# A Nanobody Against a DUF1311 Domain Protein, One Design at a Time

The target is a DUF1311 domain-containing protein from *Xenorhabdus szentirmaii*.

Target sequence: MSNINYEYKGDEKLRKEYIHKLKLAQRAWISFRDKNCDVKAFQIESQSQTYETLINDCKNKMTLARIEEIKELK

Starting nanobody, the first parent sequence, numbered sequentially from its first residue: EVQLVESGGGLVQAGDSLRLSCTASGRSISNDIVAWFRQAPGKEREFVSVILVSIGIADYADSVRGRFSISADSAKNTVYLQMNSLKPEDTAVYYCAVERQTEDSVGFEEEDYDHWGQGTQVTVSS

Predicted structure:
């Protein structure tokens, strides 16, 4: 978070443009995450507690990895 | 469908801190972009801070950078604004809002937001 602001300190236009592109990328990534996790849980009964646990675990792992990816964008 | 309720405002002295809360109901805001705006008497509503809730990336208006901090607690469906080193010029009604997330919406203008809370008053006396 602070690294992004540091990179574009004093240039409001570039900072806003970066945030906009990140917003669009994150929106697409959330859609991918959800669909990817649906594939992983495909063979599990969709109304079961096992399905919900698998889905939540998949989403959490992907989100933690995504946060690390974002930190490396510079 | 999402409803937003701000709380935590009040009357404080210059130099004090306050924490505002924006609690959402009706649906999760964990994948949303949430912002704080403020409106002082006789002025237009202005951007204060924004957070991409899913990944915790935030930005701030220059007038509050270094003093205010935005954060989210997805489990409580709540976004916070921590306001430190408050000044009389921070006196305003503070609003939280959820961004419409269209391709041309950037997230720094009030026109980019389509769901708003009722606001909470912050008054900073000298």
């Amino acid at each position: 978070m602070s690294n992004i602001n540091y990179e574009y300190k004093g240039d409001e236009k570039l900072r806003k443009e970066y945030i906009h592109k990140l917003k669009l990328a994150q929106r697409a990534w959330i859609s991918f995450r959800d669909k990817n996790c649906d594939v992983k849980a495909f063979q599990i009964e969709s109304q079961s507690q096992t399905y919900e646990t698998l889905i939540n675990d998949c989403k959490n792992k992907m989100t933690l990895a995504r946060i690390e990816e974002i930190k490396e964008l510079k | 469908e999402v409803q937003l309720v701000e709380s935590g405002g009040g009357l404080v002295q210059a130099g004090d801190s306050l924490r505002l809360s924006c609690t959402a109901s009706g649906r999760s805001i964990s994948n949303d972009i949430v912002a704080w705006f403020r409106q002082a008497p006789g002025k237009e509503r202005e951007f204060v801070s924004v957070i991409l809730v899913s990944i915790g990336i935030a930005d701030y208006a220059d007038s509050v950078r270094g003093r205010f901090s935005i954060s989210a607690d997805s489990a409580k469906n709540t976004v916070y604004l921590q306001m430190n080193s408050l000044k009389p010029e921070d006196t305003a009604v503070y609003y939280c809002a959820v961004e419409r997330q269209t391709e041309d919406s950037v997230g720094f203008e009030e026109e980019d937001y389509d769901h708003w809370g009722q606001g909470t008053q912050v008054t900073v006396s000298s």

Every structure described here is a model, and the verdicts come from computed interface rankings, not from measured binding.

## 1. Positions 31, 57 and 108

Three replacements came together: N31->Y in CDR1, I57->M in CDR2 and F108->V in CDR3. In the parent sequence, N31 touched the target's I30 and hydrogen-bonded to its R33, I57 lay against target L22 and I70, and F108 covered target K16 and I19.

The design ranked lower than the parent sequence, which was kept. Its structure was not modelled with confidence, so the contacts cannot say which replacement was at fault.

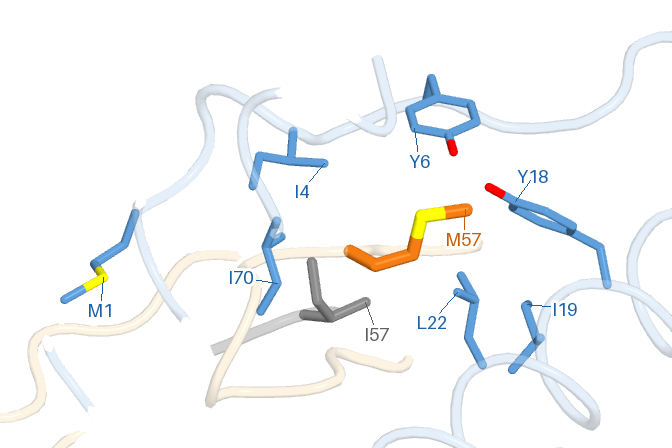
Binder I57->M, with the old side chain in gray, the new one in orange and target residues, including I4, L22 and I70, in blue. In every panel, a dashed line is a polar contact in that particular model; the discussion ignores those that don't recur across predictions.

## 2. Positions 31 and 52

This design combined N31->D in CDR1 with L52->F in CDR2. N31 had the contacts with target I30 and R33 described above, while L52 touched only target L22.

The modelled interface improved greatly, and both replacements were carried into a new parent sequence. D31 formed a salt bridge with target R33, despite sitting near the like-charged D34, and F52 reached target I19, L22, K23 and Q26. A likely reason is the added charge pairing and the larger aromatic surface, though the two effects were not separated.

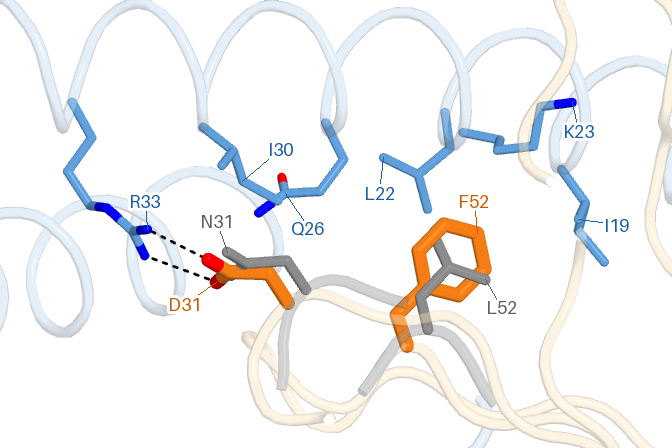
Binder L52->F and N31->D beside target I19, L22, K23, Q26, I30 and R33.

## 3. Positions 54, 59 and 102

The replacements were S54->H and D59->E in CDR2 and T102->Y in CDR3. S54 hydrogen-bonded to target Q26, D59 paired with target R15 and touched I19, and the backbone of T102 hydrogen-bonded to target K23.

The combination was predicted to be severely damaging, and the parent sequence stayed. H54 and E59 kept their old contacts, but the backbone bond at 102 moved to target R27, and E103 lost its backbone bond to target H20. The bulk of tyrosine may have disturbed the loop, but the contacts explain the size of the drop only in part.

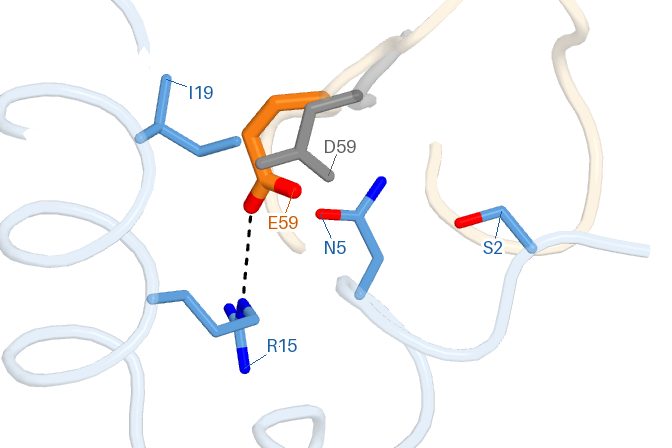
Binder D59->E near target S2, N5, R15 and I19.

## 4. Positions 33 and 55

Here I33->P in CDR1 joined I55->V in CDR2. I33 rested against target K23, and I55 against target Q26, I67 and I70.

The design was expected to be a much weaker binder, so neither replacement was kept. The model gave no dependable placement for the new residues. Proline restricts the backbone, which may have upset CDR1, but valine's smaller side chain could also have contributed.

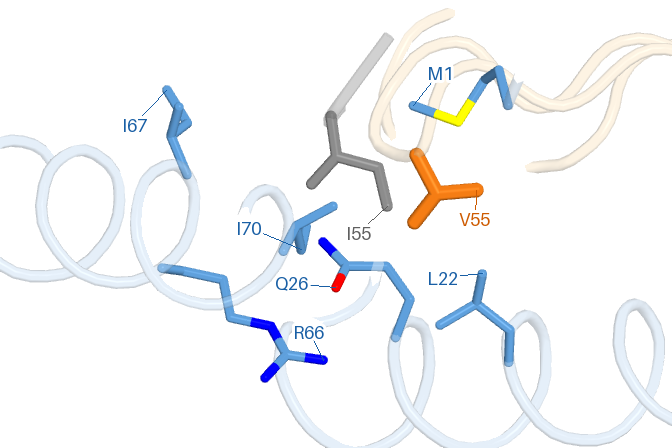
Binder I55->V near target L22, Q26, I67 and I70.

## 5. Positions 52 and 102

F52->L in CDR2 was paired with T102->F in CDR3. F52 spanned target I19, L22, K23 and Q26; T102 offered its backbone bond to target K23.

The design ranked lower, and the parent sequence was retained. L52 kept only target L22, and the backbone bond at 102 again moved to target R27. The binding position changed as well, costing R65 its contacts with target N5. Leucine's smaller, non-aromatic surface is a plausible part of the loss.

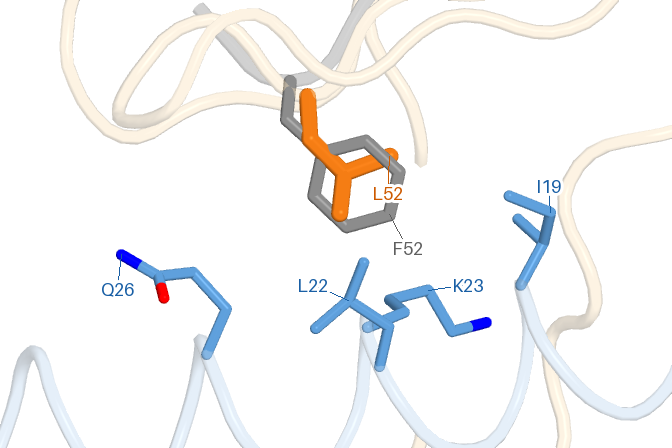
Binder F52->L beside target I19, L22, K23 and Q26.

## 6. Positions 105 and 108

Both replacements lay in CDR3: S105->D and F108->L. S105 hydrogen-bonded to target K23 through both its backbone and its side chain, while F108 covered target K16 and I19.

This pair was predicted to be strongly damaging and was dropped. An acid near K23 sounds favorable on charge alone, yet the interface could not be modelled reliably. The contacts leave the result unexplained.

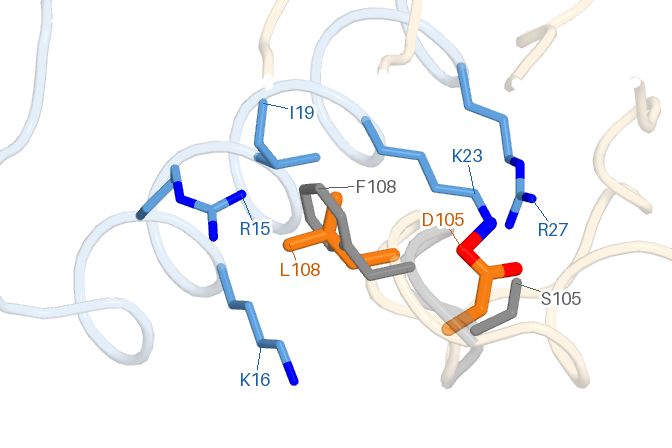
Binder F108->L and S105->D near target K16, I19 and K23.

## 7. Positions 52 and 55

Two CDR2 neighbors of the same cluster changed: F52->Y and I55->F. F52 covered target I19, L22, K23 and Q26, and I55 met target Q26, I67 and I70.

The modelled interface deteriorated sharply, and the parent sequence was unchanged. No trustworthy contacts emerged for either residue. Phenylalanine's extra bulk at 55 may have been hard to fit, but tyrosine's added hydroxyl at 52 cannot be excluded.

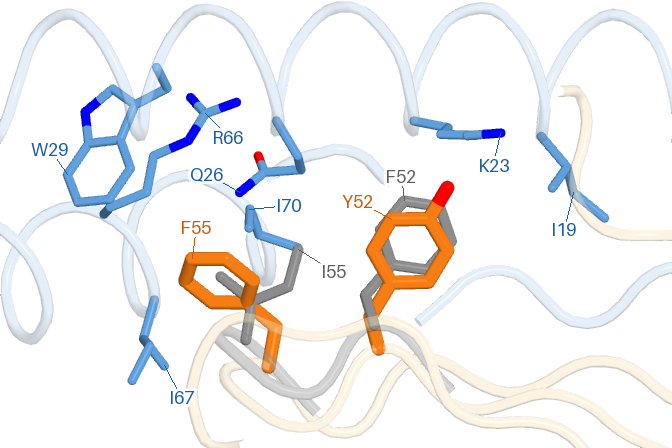
Binder I55->F and F52->Y near target I19, K23, Q26, I67 and I70.

## 8. Positions 33, 54 and 108

I33->P, S54->Y and F108->L were combined. The old residues touched target K23, hydrogen-bonded to target Q26, and covered target K16 and I19, respectively.

The design ranked far lower and was set aside. Its predicted structure was too uncertain to yield contacts. Proline at 33 and leucine at 108 had each appeared in an earlier failing design, always in company, so the blame remains shared.

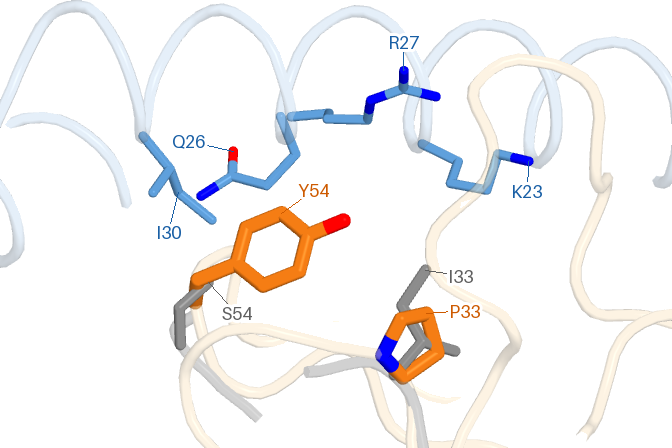
Binder S54->Y and I33->P, laid onto the earlier design's position, near target K23, Q26, R27 and I30.

## 9. Positions 31 and 55

D31->L in CDR1 accompanied I55->A in CDR2. D31 held the salt bridge with target R33 and touched I30; I55 met target Q26, I67 and I70.

A much weaker binder was expected, and the parent sequence stood. The new contacts could not be modelled confidently. Leucine cannot form a salt bridge with R33, and alanine offers less hydrophobic surface, so either loss could matter.

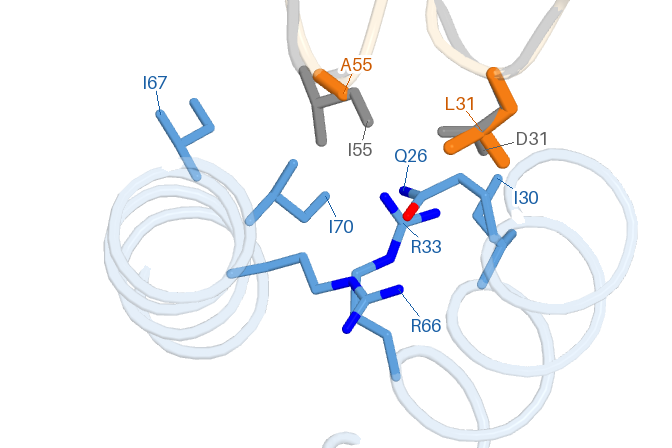
Binder D31->L and I55->A, laid onto the earlier design's position, near target Q26, I30, R33, I67 and I70.

## 10. Positions 57 and 99

This design trimmed two side chains: I57->V in CDR2 and E99->D in CDR3. I57 touched target I4, L22 and I70, while E99 formed a salt bridge with target K23.

The pair was predicted to be advantageous, and both replacements entered the new parent sequence. V57 met target Y6 and L22, and D99 preserved the salt bridge. The binder also resettled, giving G56 and A58 backbone-to-backbone hydrogen bonds with target Y6, while R65 lost target N5. The new backbone bonds may have helped, but neither replacement can claim the gain alone.

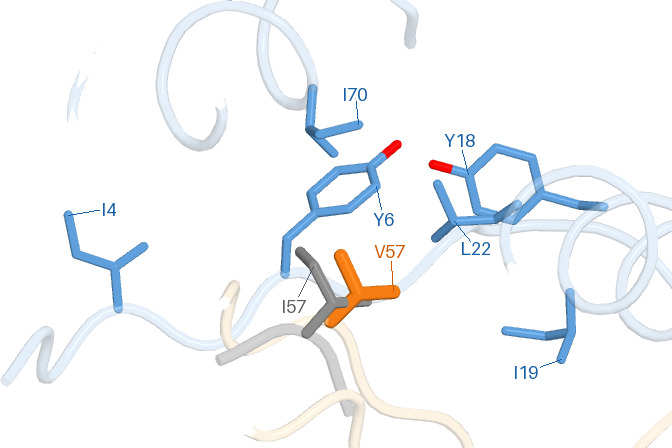
Binder I57->V near target I4, Y6, L22 and I70.

## 11. Positions 102 and 108

Two conservative CDR3 replacements were T102->S and F108->Y. T102 supplied its backbone bond to target K23, and F108 covered target K16 and I19.

The design was predicted to be tolerated, ranking about level with the parent sequence, which was not replaced. Every contact at these positions survived. That fits the chemistry: serine resembles threonine, and tyrosine keeps the aromatic ring.

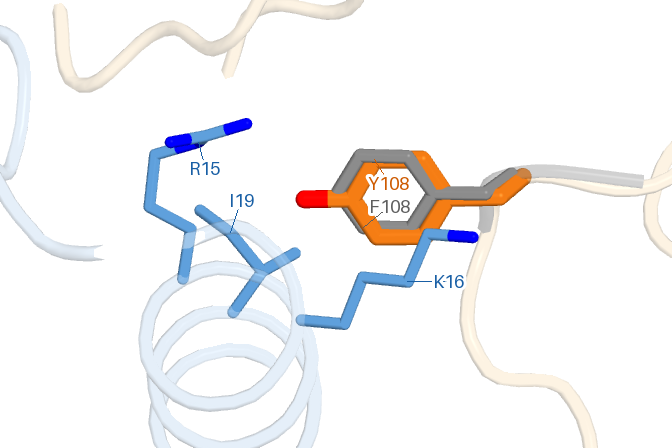
Binder F108->Y beside target R15, K16 and I19.

## 12. Positions 58 and 101

Glycine was introduced twice, as A58->G in CDR2 and Q101->G in CDR3. A58 made its backbone bond with target Y6; Q101 made a backbone bond to target R27 and also lay against that residue.

The design ranked lower and was not adopted. Both backbone bonds remained, and only the extra contact between residue 101 and R27 disappeared. That is thin evidence for a cause, and the two replacements cannot be separated.

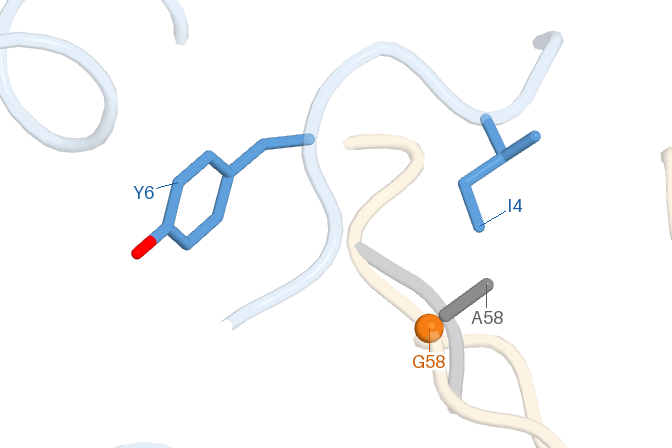
Binder A58->G near target I4 and Y6.

## 13. Positions 31 and 57

D31->G in CDR1 was joined by V57->T in CDR2. D31 touched target I30 and paired with target R33, while V57 met target Y6 and L22.

The modelled interface deteriorated badly, so the parent sequence was kept. G31 merely grazed target I30, and T57 retained L22 but not Y6. Losing the negative charge opposite R33 is a likely contributor, alongside threonine's greater polarity.

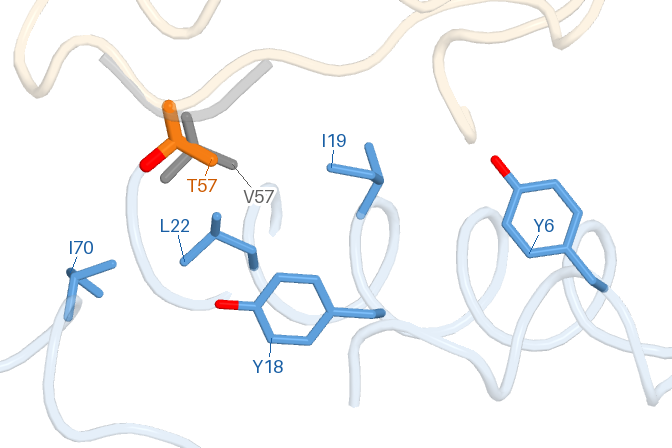
Binder V57->T near target Y6, L22 and I70.

## 14. Positions 31 and 56

D31->E in CDR1 came with G56->V in CDR2. D31 had its salt bridge with target R33, and G56 its backbone bond with target Y6.

This was expected to be a far weaker binder, and nothing was carried forward. E31 kept the salt bridge but also came near target D34. V56 touched target M1 and shifted its backbone bond to S2, while A58 lost its bond with Y6. The side chain added at 56 may have forced this rearrangement.

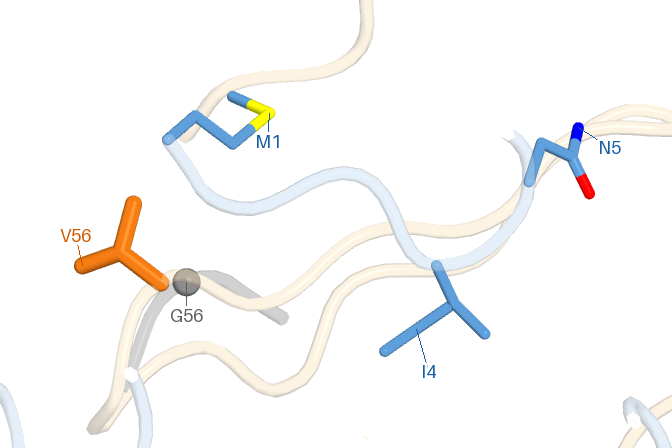
Binder G56->V near target M1, I4 and N5.

## 15. Positions 31 and 52

D31->E returned, now with F52->S. D31 paired with target R33, and F52 covered target I19, L22, K23 and Q26.

The combination ranked far below the parent sequence, which remained in place. No dependable interface was predicted. Serine is small and polar, so the loss of aromatic surface at 52 is a reasonable suspect, though glutamate at 31 was present too.

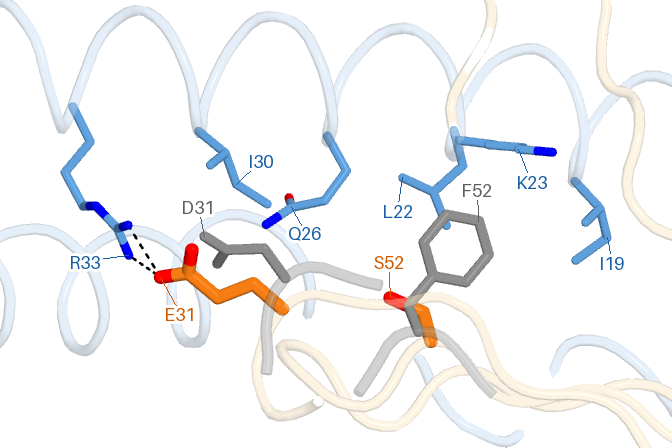
Binder D31->E and F52->S near target I19, L22, K23, Q26, I30 and R33.

## 16. Positions 33 and 103

I33->K in CDR1 was combined with E103->M in CDR3. I33 rested against target K23; E103 touched target L24 and hydrogen-bonded through its backbone to target H20.

The design was predicted to be highly damaging and was rejected. Its contacts could not be resolved. Lysine at 33 would place a positive charge near the positive K23, a probable source of repulsion, but the part played by methionine is unknown.

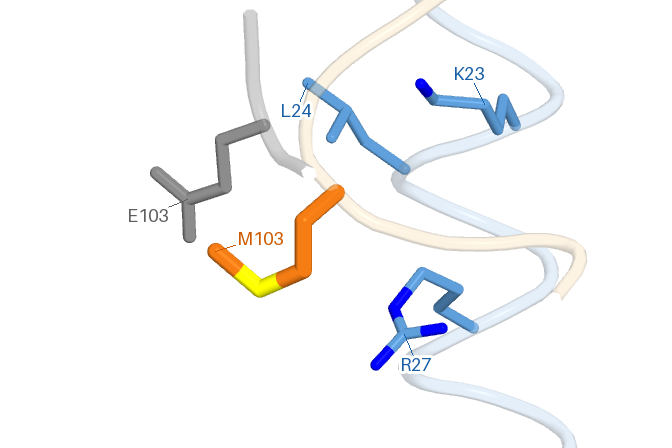
Binder E103->M, laid onto the earlier design's position, near target K23, L24 and R27.

## 17. Positions 101, 107 and 108

Three CDR3 replacements were made: Q101->G, G107->L and F108->Y. Q101 touched target R27 and held it by a backbone bond, G107 had no lasting contact with the target, and F108 covered target K16 and I19.

The design ranked higher, and all three replacements joined the parent sequence. G101 kept its backbone bond, Y108 kept both neighbors, and L107 gained target K23. R65 regained target N5, although G56 and A58 lost their bonds with Y6. The new contact from leucine may have contributed, but no design isolated it.

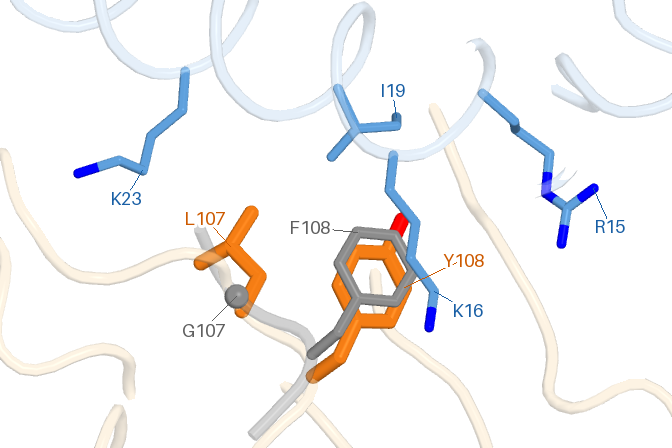
Binder F108->Y and G107->L near target K16, I19 and K23.

## 18. Positions 33, 52 and 57

The replacements were I33->P, F52->V and V57->W. I33 touched target K23, F52 covered target I19, L22, K23 and Q26, and V57 met target L22.

The modelled interface deteriorated severely, leaving the parent sequence as it was. No reliable contacts were predicted. Rigid proline, a smaller residue at 52 and a bulky one at 57 are all possible causes.

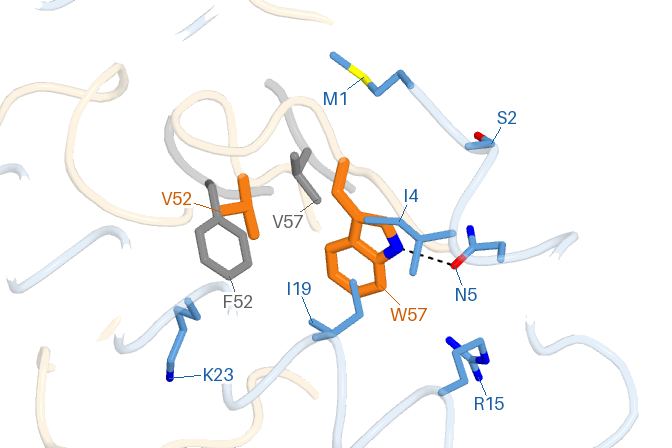
Binder V57->W and F52->V near target I4, I19 and K23.

## 19. Positions 54 and 107

S54->Y in CDR2 was paired with L107->A in CDR3. S54 hydrogen-bonded to target Q26, and L107 lay against target K23.

The design ranked lower, and neither replacement was kept. Y54 turned to target T63 and I67, while A107 made only slight contact with I19. The backbone bonds from G56 and A58 to target Y6 returned, yet did not rescue the ranking. The lost Q26 bond and the smaller side chain at 107 may both have counted.

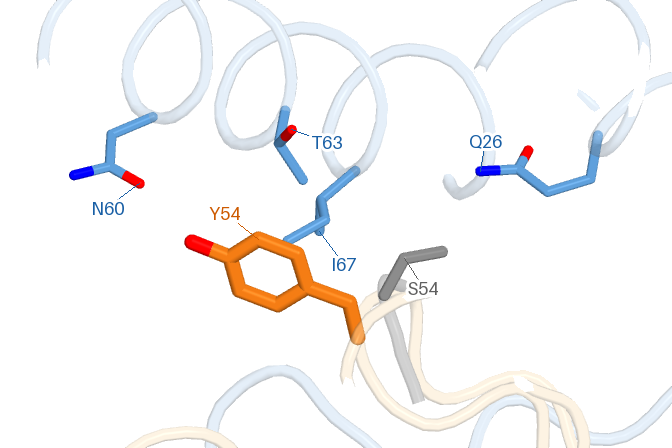
Binder S54->Y near target Q26, T63 and I67.

## The best design and what this target wants

The best sequence was design 17, predicted to be far better than the start, with a moderately confident interface. It carried N31->D, L52->F, I57->V, E99->D, Q101->G, G107->L and F108->Y.

Final sequence: EVQLVESGGGLVQAGDSLRLSCTASGRSISDDIVAWFRQAPGKEREFVSVIFVSIGVADYADSVRGRFSISADSAKNTVYLQMNSLKPEDTAVYYCAVDRGTEDSVLYEEEDYDHWGQGTQVTVSS

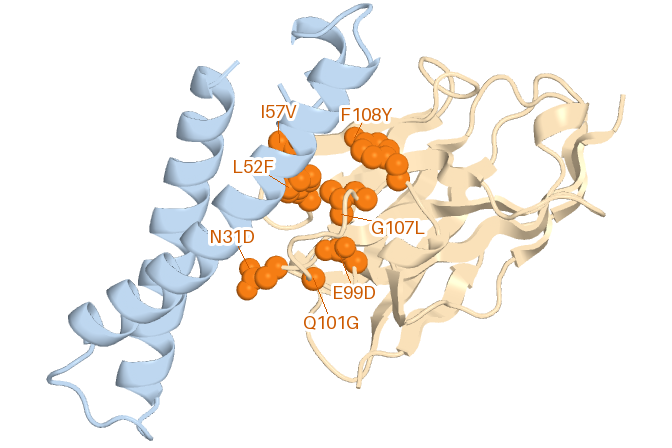
The whole final complex, with the target in pale blue, the binder in pale orange and the side chains that differ from the start as orange spheres.

The target presents a positively charged helix face with hydrophobic residues between the charges. The predictions favor matching both features.

At binder position 31, they favor aspartate facing R33; leucine and glycine appeared only in much weaker designs, and glutamate did no better despite keeping the charge. D59 and D62 supply acids for R15. An acid at 99 paired with K23 in earlier models, although that contact is absent from the final one.

Position 52 favors phenylalanine across I19, L22, K23 and Q26. Leucine, tyrosine, serine and valine all came in lower-ranked designs. Isoleucine is the safest choice at 55, and at 33, where proline and lysine are best avoided. Valine suits 57, while G56 is better left without a side chain.

In CDR3, the backbone does much of the work at 101, 102 and 105. Small residues at 102 kept the bond to K23; large aromatic ones moved it. An aromatic residue suits 108, and leucine at 107 looks useful.

Most replacements were tested in company, so these are preferences, not proofs.